# Designing a minibinder for an Acinetobacter FG-GAP repeat protein

This site on an Acinetobacter FG-GAP repeat protein mixes greasy side chains, charges and exposed loop backbone. A binder must cover the nonpolar patches while finding partners for the polar groups it takes out of water. All structures and binding effects here are computed estimates, untested by experiment.

Target sequence: MDSSQFKKMMISTMLFGISLFGISVHSYSHAATVSNAEKEAIFNAAGFKPVNGTWRGKCSFGHIAVFKDINGDGRPDAIIRDGGTECYASTGVGFHLLTKQANHKWTRIFNSPGEANFLKSIGRHGWPDLAIVTPSQCHTVYRWDGSRFVKNRQEFKGKLCGTP

Starting binder, 66 residues: QVTNLEYDYAIYLIAQGVRQWLKNGKGGISLSELQEALKKKVKPYMSEEEFKKIFEEMLEAEEKAQ

The two are predicted to dock like this:
Amino acid sequence: MDSSQFKKMMISTMLFGISLFGISVHSYSHAATVSNAEKEAIFNAAGFKPVNGTWRGKCSFGHIAVFKDINGDGRPDAIIRDGGTECYASTGVGFHLLTKQANHKWTRIFNSPGEANFLKSIGRHGWPDLAIVTPSQCHTVYRWDGSRFVKNRQEFKGKLCGTP
Amino acid sequence: QVTNLEYDYAIYLIAQGVRQWLKNGKGGISLSELQEALKKKVKPYMSEEEFKKIFEEMLEAEEKAQ
């Protein structure tokens, strides 16, 4: 057995024993892609069902536009964007915000016409304030109160608006 | 590299585009114009050959769903 074959055998054995990686390591192996099972869980929590390789909701097709830890709790969060004037009128687009809970279930915690824009200001439990971007020049900003996003203020270009 | 979420976005664009075109009664643009517009939109995510296959399949599926 030459040195190269011995190293290959040693490396293969170490890689097989390293199968314990899945037990001990928060690896990037699943963070780079979203498994089909996880996509299904996210879409199902928002009321979408699979149709011919697409995901179809109440209005039209949707796609996962964001998959990352938004509130800093170490678990992924997701945004589904969908569209259609049937549900969104002249705004034409909407979104669904979902979070993975500690019990590994996905829950939709907010949805709205428009586009989601997370601000630098932070509400409860690490959730950034959520501005709803629409064609209007005054956007509602929601803040997490510990249980839900609630209306907090209105802003445009970082300035308060719509208040007396 | 194209992620699986980026690829899903491309599929979404094709499906939504075809559906809207059919619902508009083919709203003043030809099939060829629709196909070219969608091809440009999804160019970052898939090859032209793959786009053509998916576009034809999606068009057939959405036409049957009408």

The binder's first helix supplies most of the initial contacts. Every swap is made on the current lead, the best design so far, which at first is the starting binder.

## T3Q and A15K

Is this design predicted to bind worse than the current lead? Yes, far worse.

Binder T3, in a loop, only grazes target A32, while A15 in the first helix rests against target F61. After the swaps, the model finds no reliable binding arrangement. A long, charged lysine may fit poorly where alanine meets the ring, but neither swap is tested alone.

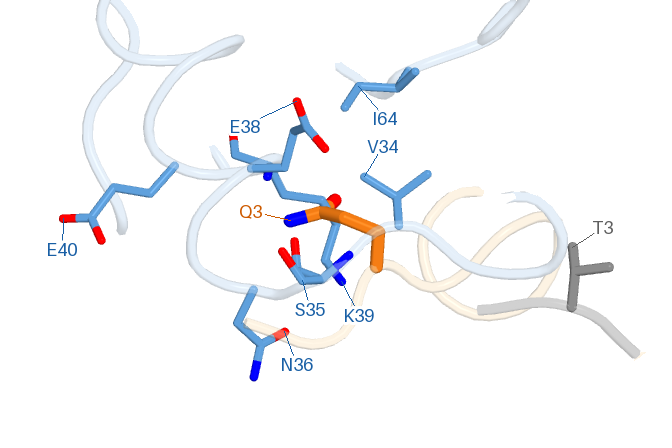
Overlay of T3Q near target V34, S35 and N36, with the old side chain gray, the new one orange and target residues blue. These views use one predicted model apiece and draw its polar contacts as dashes; some don't hold up in repeat predictions, and the text doesn't count them.

## R19N

Does R19N outperform the current lead in predicted binding? No, they perform alike.

Binder R19, in the first helix, touches target F61 but lies near the similarly charged target R56. Neutral asparagine keeps the ring contact and removes that repulsion. However, binder K23 now approaches target R56, and binder Q16 loses its hydrogen bond to target S60, so the effects may cancel.

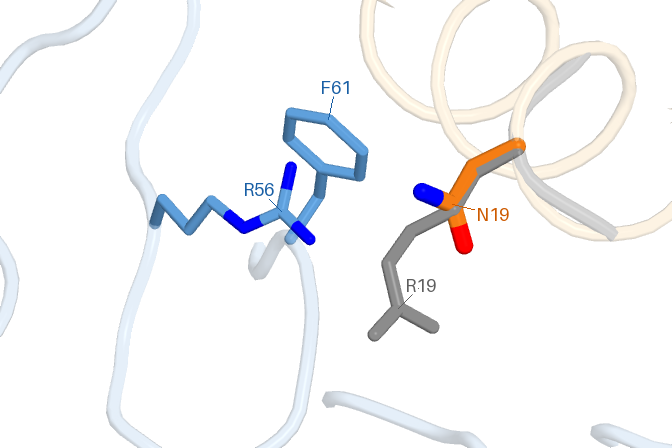
Overlay of R19N beside target R56 and F61.

## R19Y

Would one expect the R19Y design to bind less well than the current lead? No, it is predicted to bind better.

Tyrosine also removes the like charge, but it hydrogen-bonds to target R56 and packs against target R56, S60 and F61. Binder Q16 gains a hydrogen bond to the target F61 backbone, although binder M58 and E62 lose packing. Compared with asparagine, a ring carrying a hydroxyl seems better suited to this partly aromatic, partly charged patch. This design becomes the lead.

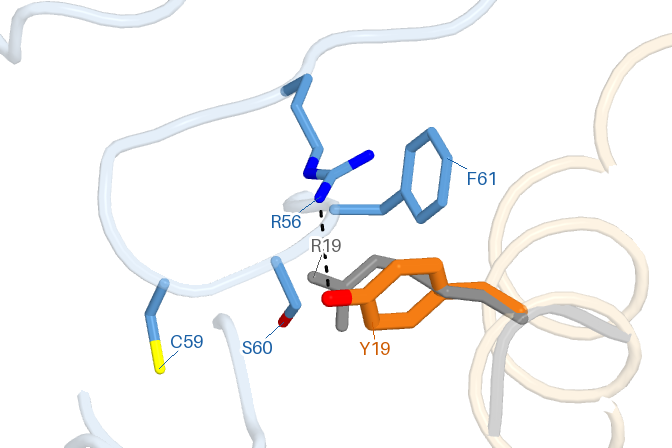
Overlay of R19Y among target R56, C59, S60 and F61.

## K41R

Is it true that K41R leaves predicted binding unaffected? Yes, essentially.

Binder K41, in the second helix, hydrogen-bonds to target S12 and lies against target F16. Arginine keeps the charge and the ring contact but drops the hydrogen bond, which apparently contributes little. The lead keeps lysine.

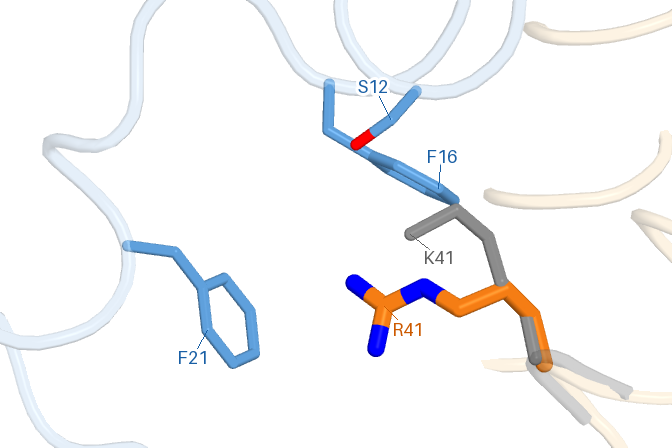
K41R near target S12 and F16.

## I29V

What does I29V do to the modeled interaction? Nothing notable.

Binder I29, in a loop, touches target I11 and M14. Valine, one carbon smaller, keeps target I11 and trades M14 for K7. This patch seems to accept either branched hydrophobic residue, and the lead is unchanged.

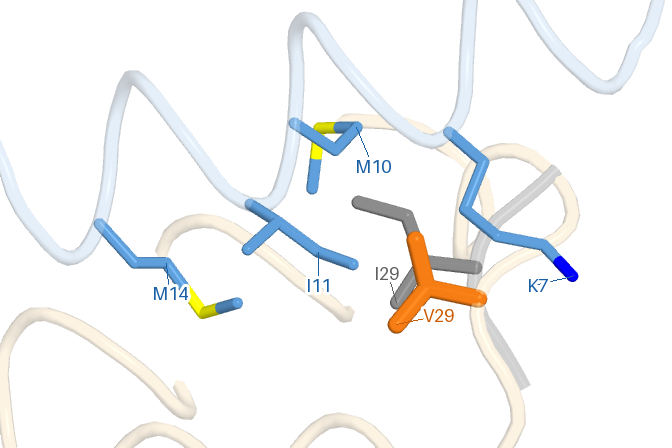
I29V beside target K7, I11 and M14.

## K26L

Is the K26L design expected to bind worse? No, about equally.

Binder K26, another loop residue, has no lasting target contact. Leucine reaches target L15, a natural hydrophobic partner, but binder Q20 loses that same partner and binder I29 loses target M14. Packing appears to be redistributed without net gain, so the swap is not kept.

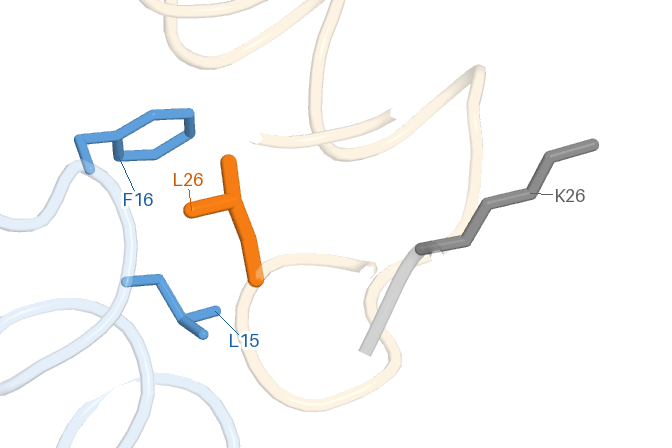
Overlay of K26L near target L15 and F16.

## M58H

Does M58H outperform the current lead? Yes, it is predicted to bind better.

Binder M58, in the third helix, only brushes target T54. Histidine packs against target N52 and hydrogen-bonds to its backbone, while binder I11 gains contact with target T54. A ring with polar nitrogens plausibly suits this polar loop better than methionine does. The lead now carries R19Y and M58H.

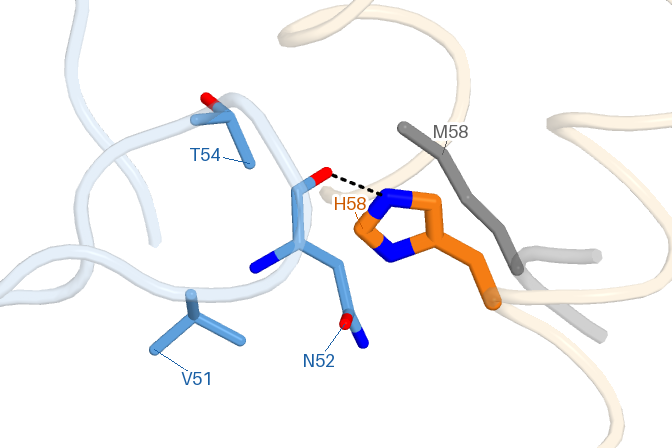
M58H beside target V51, N52 and T54.

## Q16P

Would one expect the Q16P design to bind less well than the current lead? Yes, far weaker binding is predicted.

Binder Q16 packs against target F61 and hydrogen-bonds to its backbone and to target S60. With proline, no dependable complex emerges. Proline cannot reproduce those side-chain bonds and, lacking a backbone NH, probably disrupts the first helix too.

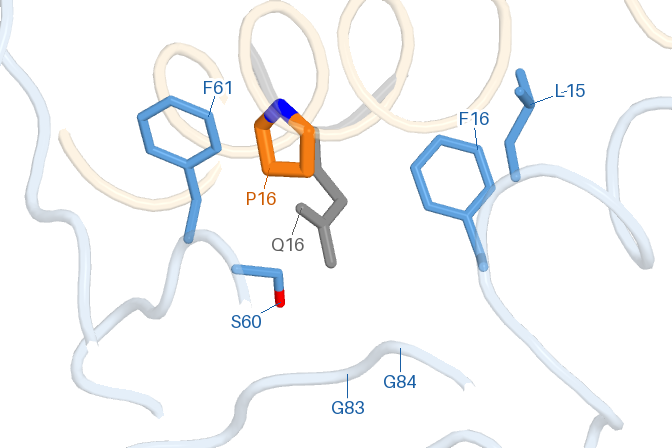
Overlay of Q16P near target F16, S60 and F61.

## E62K

Is it true that E62K leaves predicted binding unaffected? No, it drops sharply.

Binder E62, in the third helix, makes only glancing contact with target R56 and F61, yet the lysine design cannot be placed with confidence. Charges act beyond touching distance, so replacing attraction to target R56 with repulsion is a likely cause.

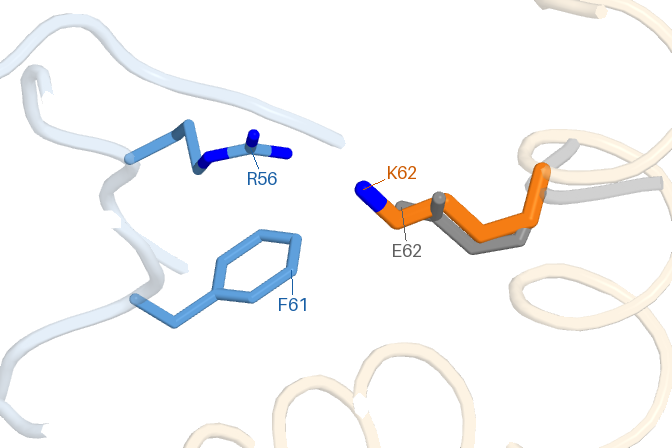
Overlay of E62K beside target R56 and F61.

## L34S

What does L34S do to the modeled interaction? It holds about steady.

Binder L34, in the second helix, leans on target L15. Small, polar serine gives up that contact, and packing against target K7, M14 and F16 thins elsewhere. These contacts appear dispensable, but the lead retains leucine.

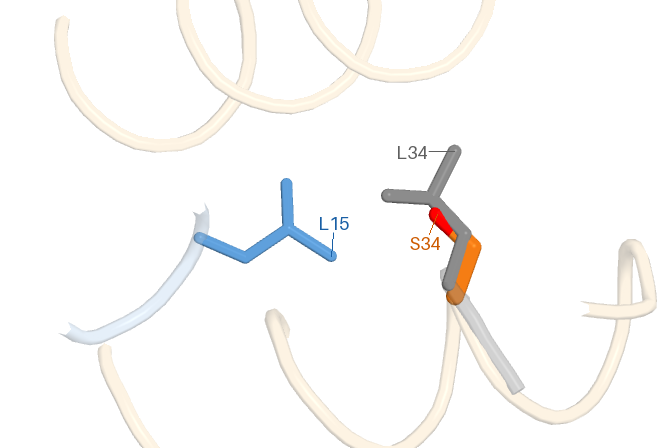
L34S beside target L15.

## Y19W and W21L

Is this design predicted to bind worse? Yes, far worse.

Binder Y19 hydrogen-bonds to target R56 and the backbone of target C59, while binder W21 packs against target M14. The altered binder has no trustworthy placement. Tryptophan at 19 is bulkier and lacks the hydroxyl, and leucine at 21 removes a large ring. Either change, or both, could be responsible.

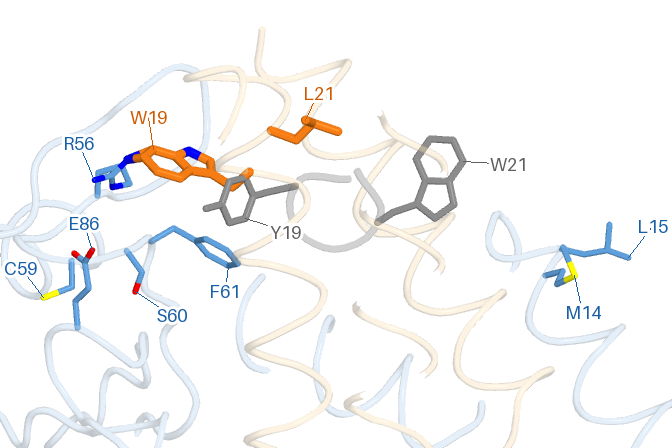
Y19W and W21L with target M14, R56, C59 and F61.

## Y12R

Does Y12R outperform the current lead? No, it is predicted to underperform badly.

Binder Y12, in the first helix, lies across target F61, G62 and H63. Arginine yields no convincing complex. A flat ring probably covers this glycine-centered surface in a way that a flexible, charged chain cannot.

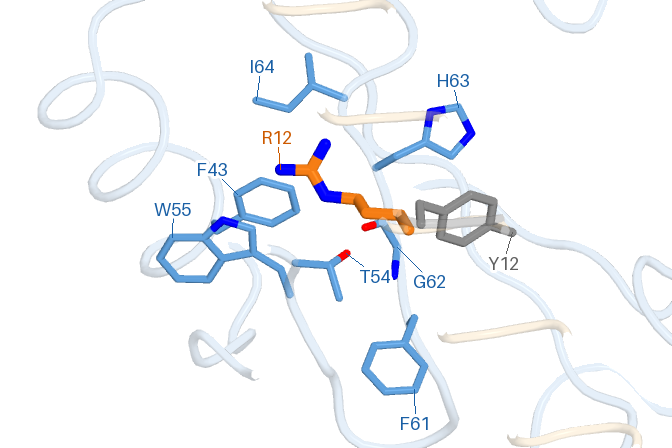
Overlay of Y12R near target F61, G62 and H63.

## F51V

Would one expect the F51V design to bind less well than the current lead? Yes, much weaker binding is predicted.

Binder F51, in the third helix, has no persistent target contact, so interface contacts cannot explain why valine leaves the binder's placement uncertain. The larger phenylalanine may support the binder's own fold.

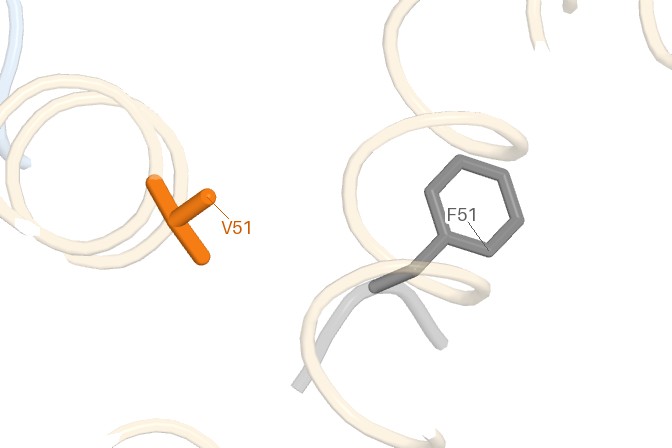
Overlay of F51V, with no target residue close enough to draw.

## L5M and Q16P

Is it true that this pair leaves predicted binding unaffected? No, it falls steeply.

Binder L5, early in the first helix, packs against target V34 and I64, while binder Q16 engages target S60 and F61. Again no reliable complex forms in the model. Q16P does comparable damage alone, so this design says little about methionine at 5.

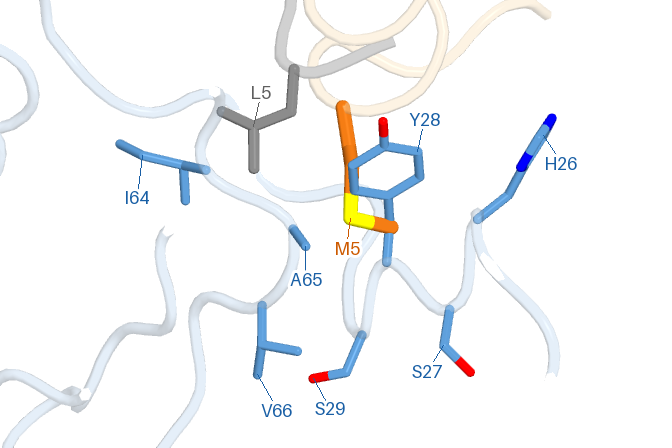
Overlay of L5M near target H26, Y28 and I64.

## L5I

What does L5I do to the modeled interaction? The swap is predicted to loosen it.

Isoleucine keeps leucine's contacts with target V34 and I64, adds target Y28 and A32, and forms a backbone hydrogen bond with the latter. The binder's first two residues also gain contacts, but binder N4 loses its packing on target T33 and its hydrogen bond to the target V34 backbone. Isoleucine branches close to the backbone and may shift the start of the helix unfavorably, despite the added contacts. Leucine stays.

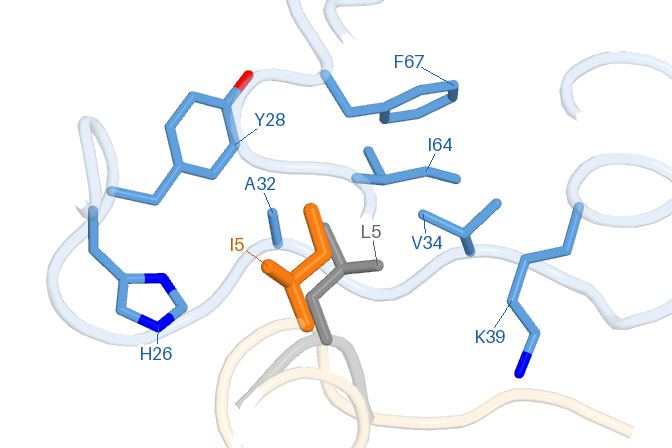
L5I among target Y28, A32, V34 and I64.

## I11K and A61T

Is this design predicted to bind worse? No, better.

Binder I11, in the first helix, packs against target T54, whereas lysine hydrogen-bonds to the backbone of target G53. Binder A61, in the third helix, scarcely reaches target N52, whereas threonine hydrogen-bonds to it. Binder H58 loses its bond to the target N52 backbone but gains packing on target V51 and T54. Both new side chains give the loop polar partners, a plausible benefit, though their contributions cannot be separated. Both swaps join the lead.

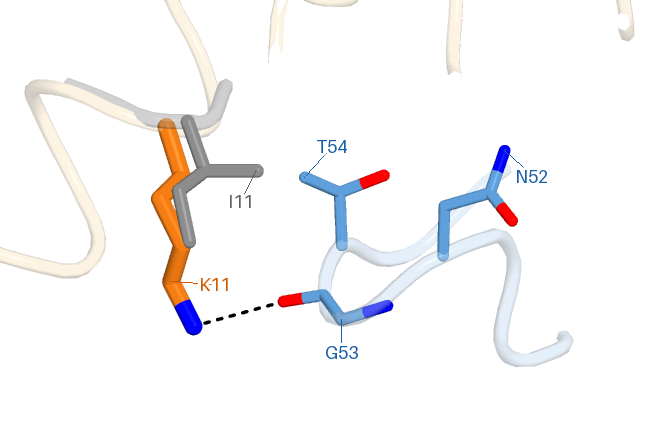
I11K beside target N52, G53 and T54.

## What this target wants from a binder

The best design overall carries I11K, R19Y, M58H and A61T. It has a confidently modeled interface and is predicted to bind far better than the starting binder.

Final sequence: QVTNLEYDYAKYLIAQGVYQWLKNGKGGISLSELQEALKKKVKPYMSEEEFKKIFEEHLETEEKAQ

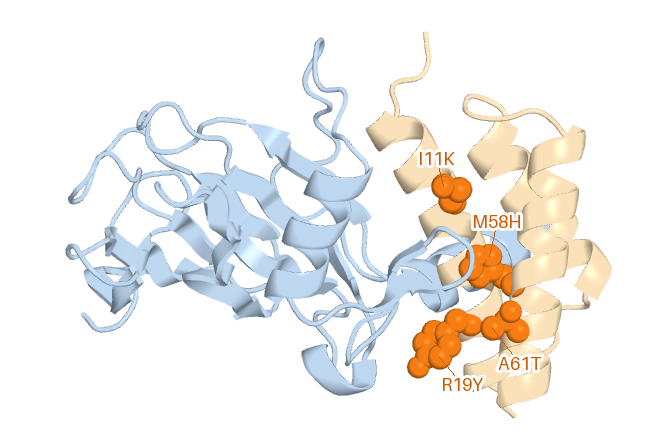
The final complex, with the target pale blue, the binder pale orange and side chains that differ from the start as orange spheres.

The predictions favor an intact first helix laid against target F61 and its neighbors. That means binder tyrosines at 12 and 19, glutamine at 16 to bond with the target backbone, and tentatively a small residue at 15. Near the start of the helix, they favor binder L5 against target V34 and I64, with binder N4 bonding to the target backbone.

Around target N52 and G53, they favor hydrogen-bonding side chains: binder H58, and K11 and T61 as a pair. Near target R56, they favor glutamate over lysine at binder position 62, and that glutamate forms a salt bridge with the arginine in the final model. Binder positions 26, 29, 34 and 41 tolerate the swaps tried.

The predictions argue against proline at binder position 16, arginine at 12, lysine at 62, isoleucine at 5 and the paired swaps T3Q with A15K and Y19W with W21L. They also favor keeping binder F51, even though it makes no lasting contact with the target.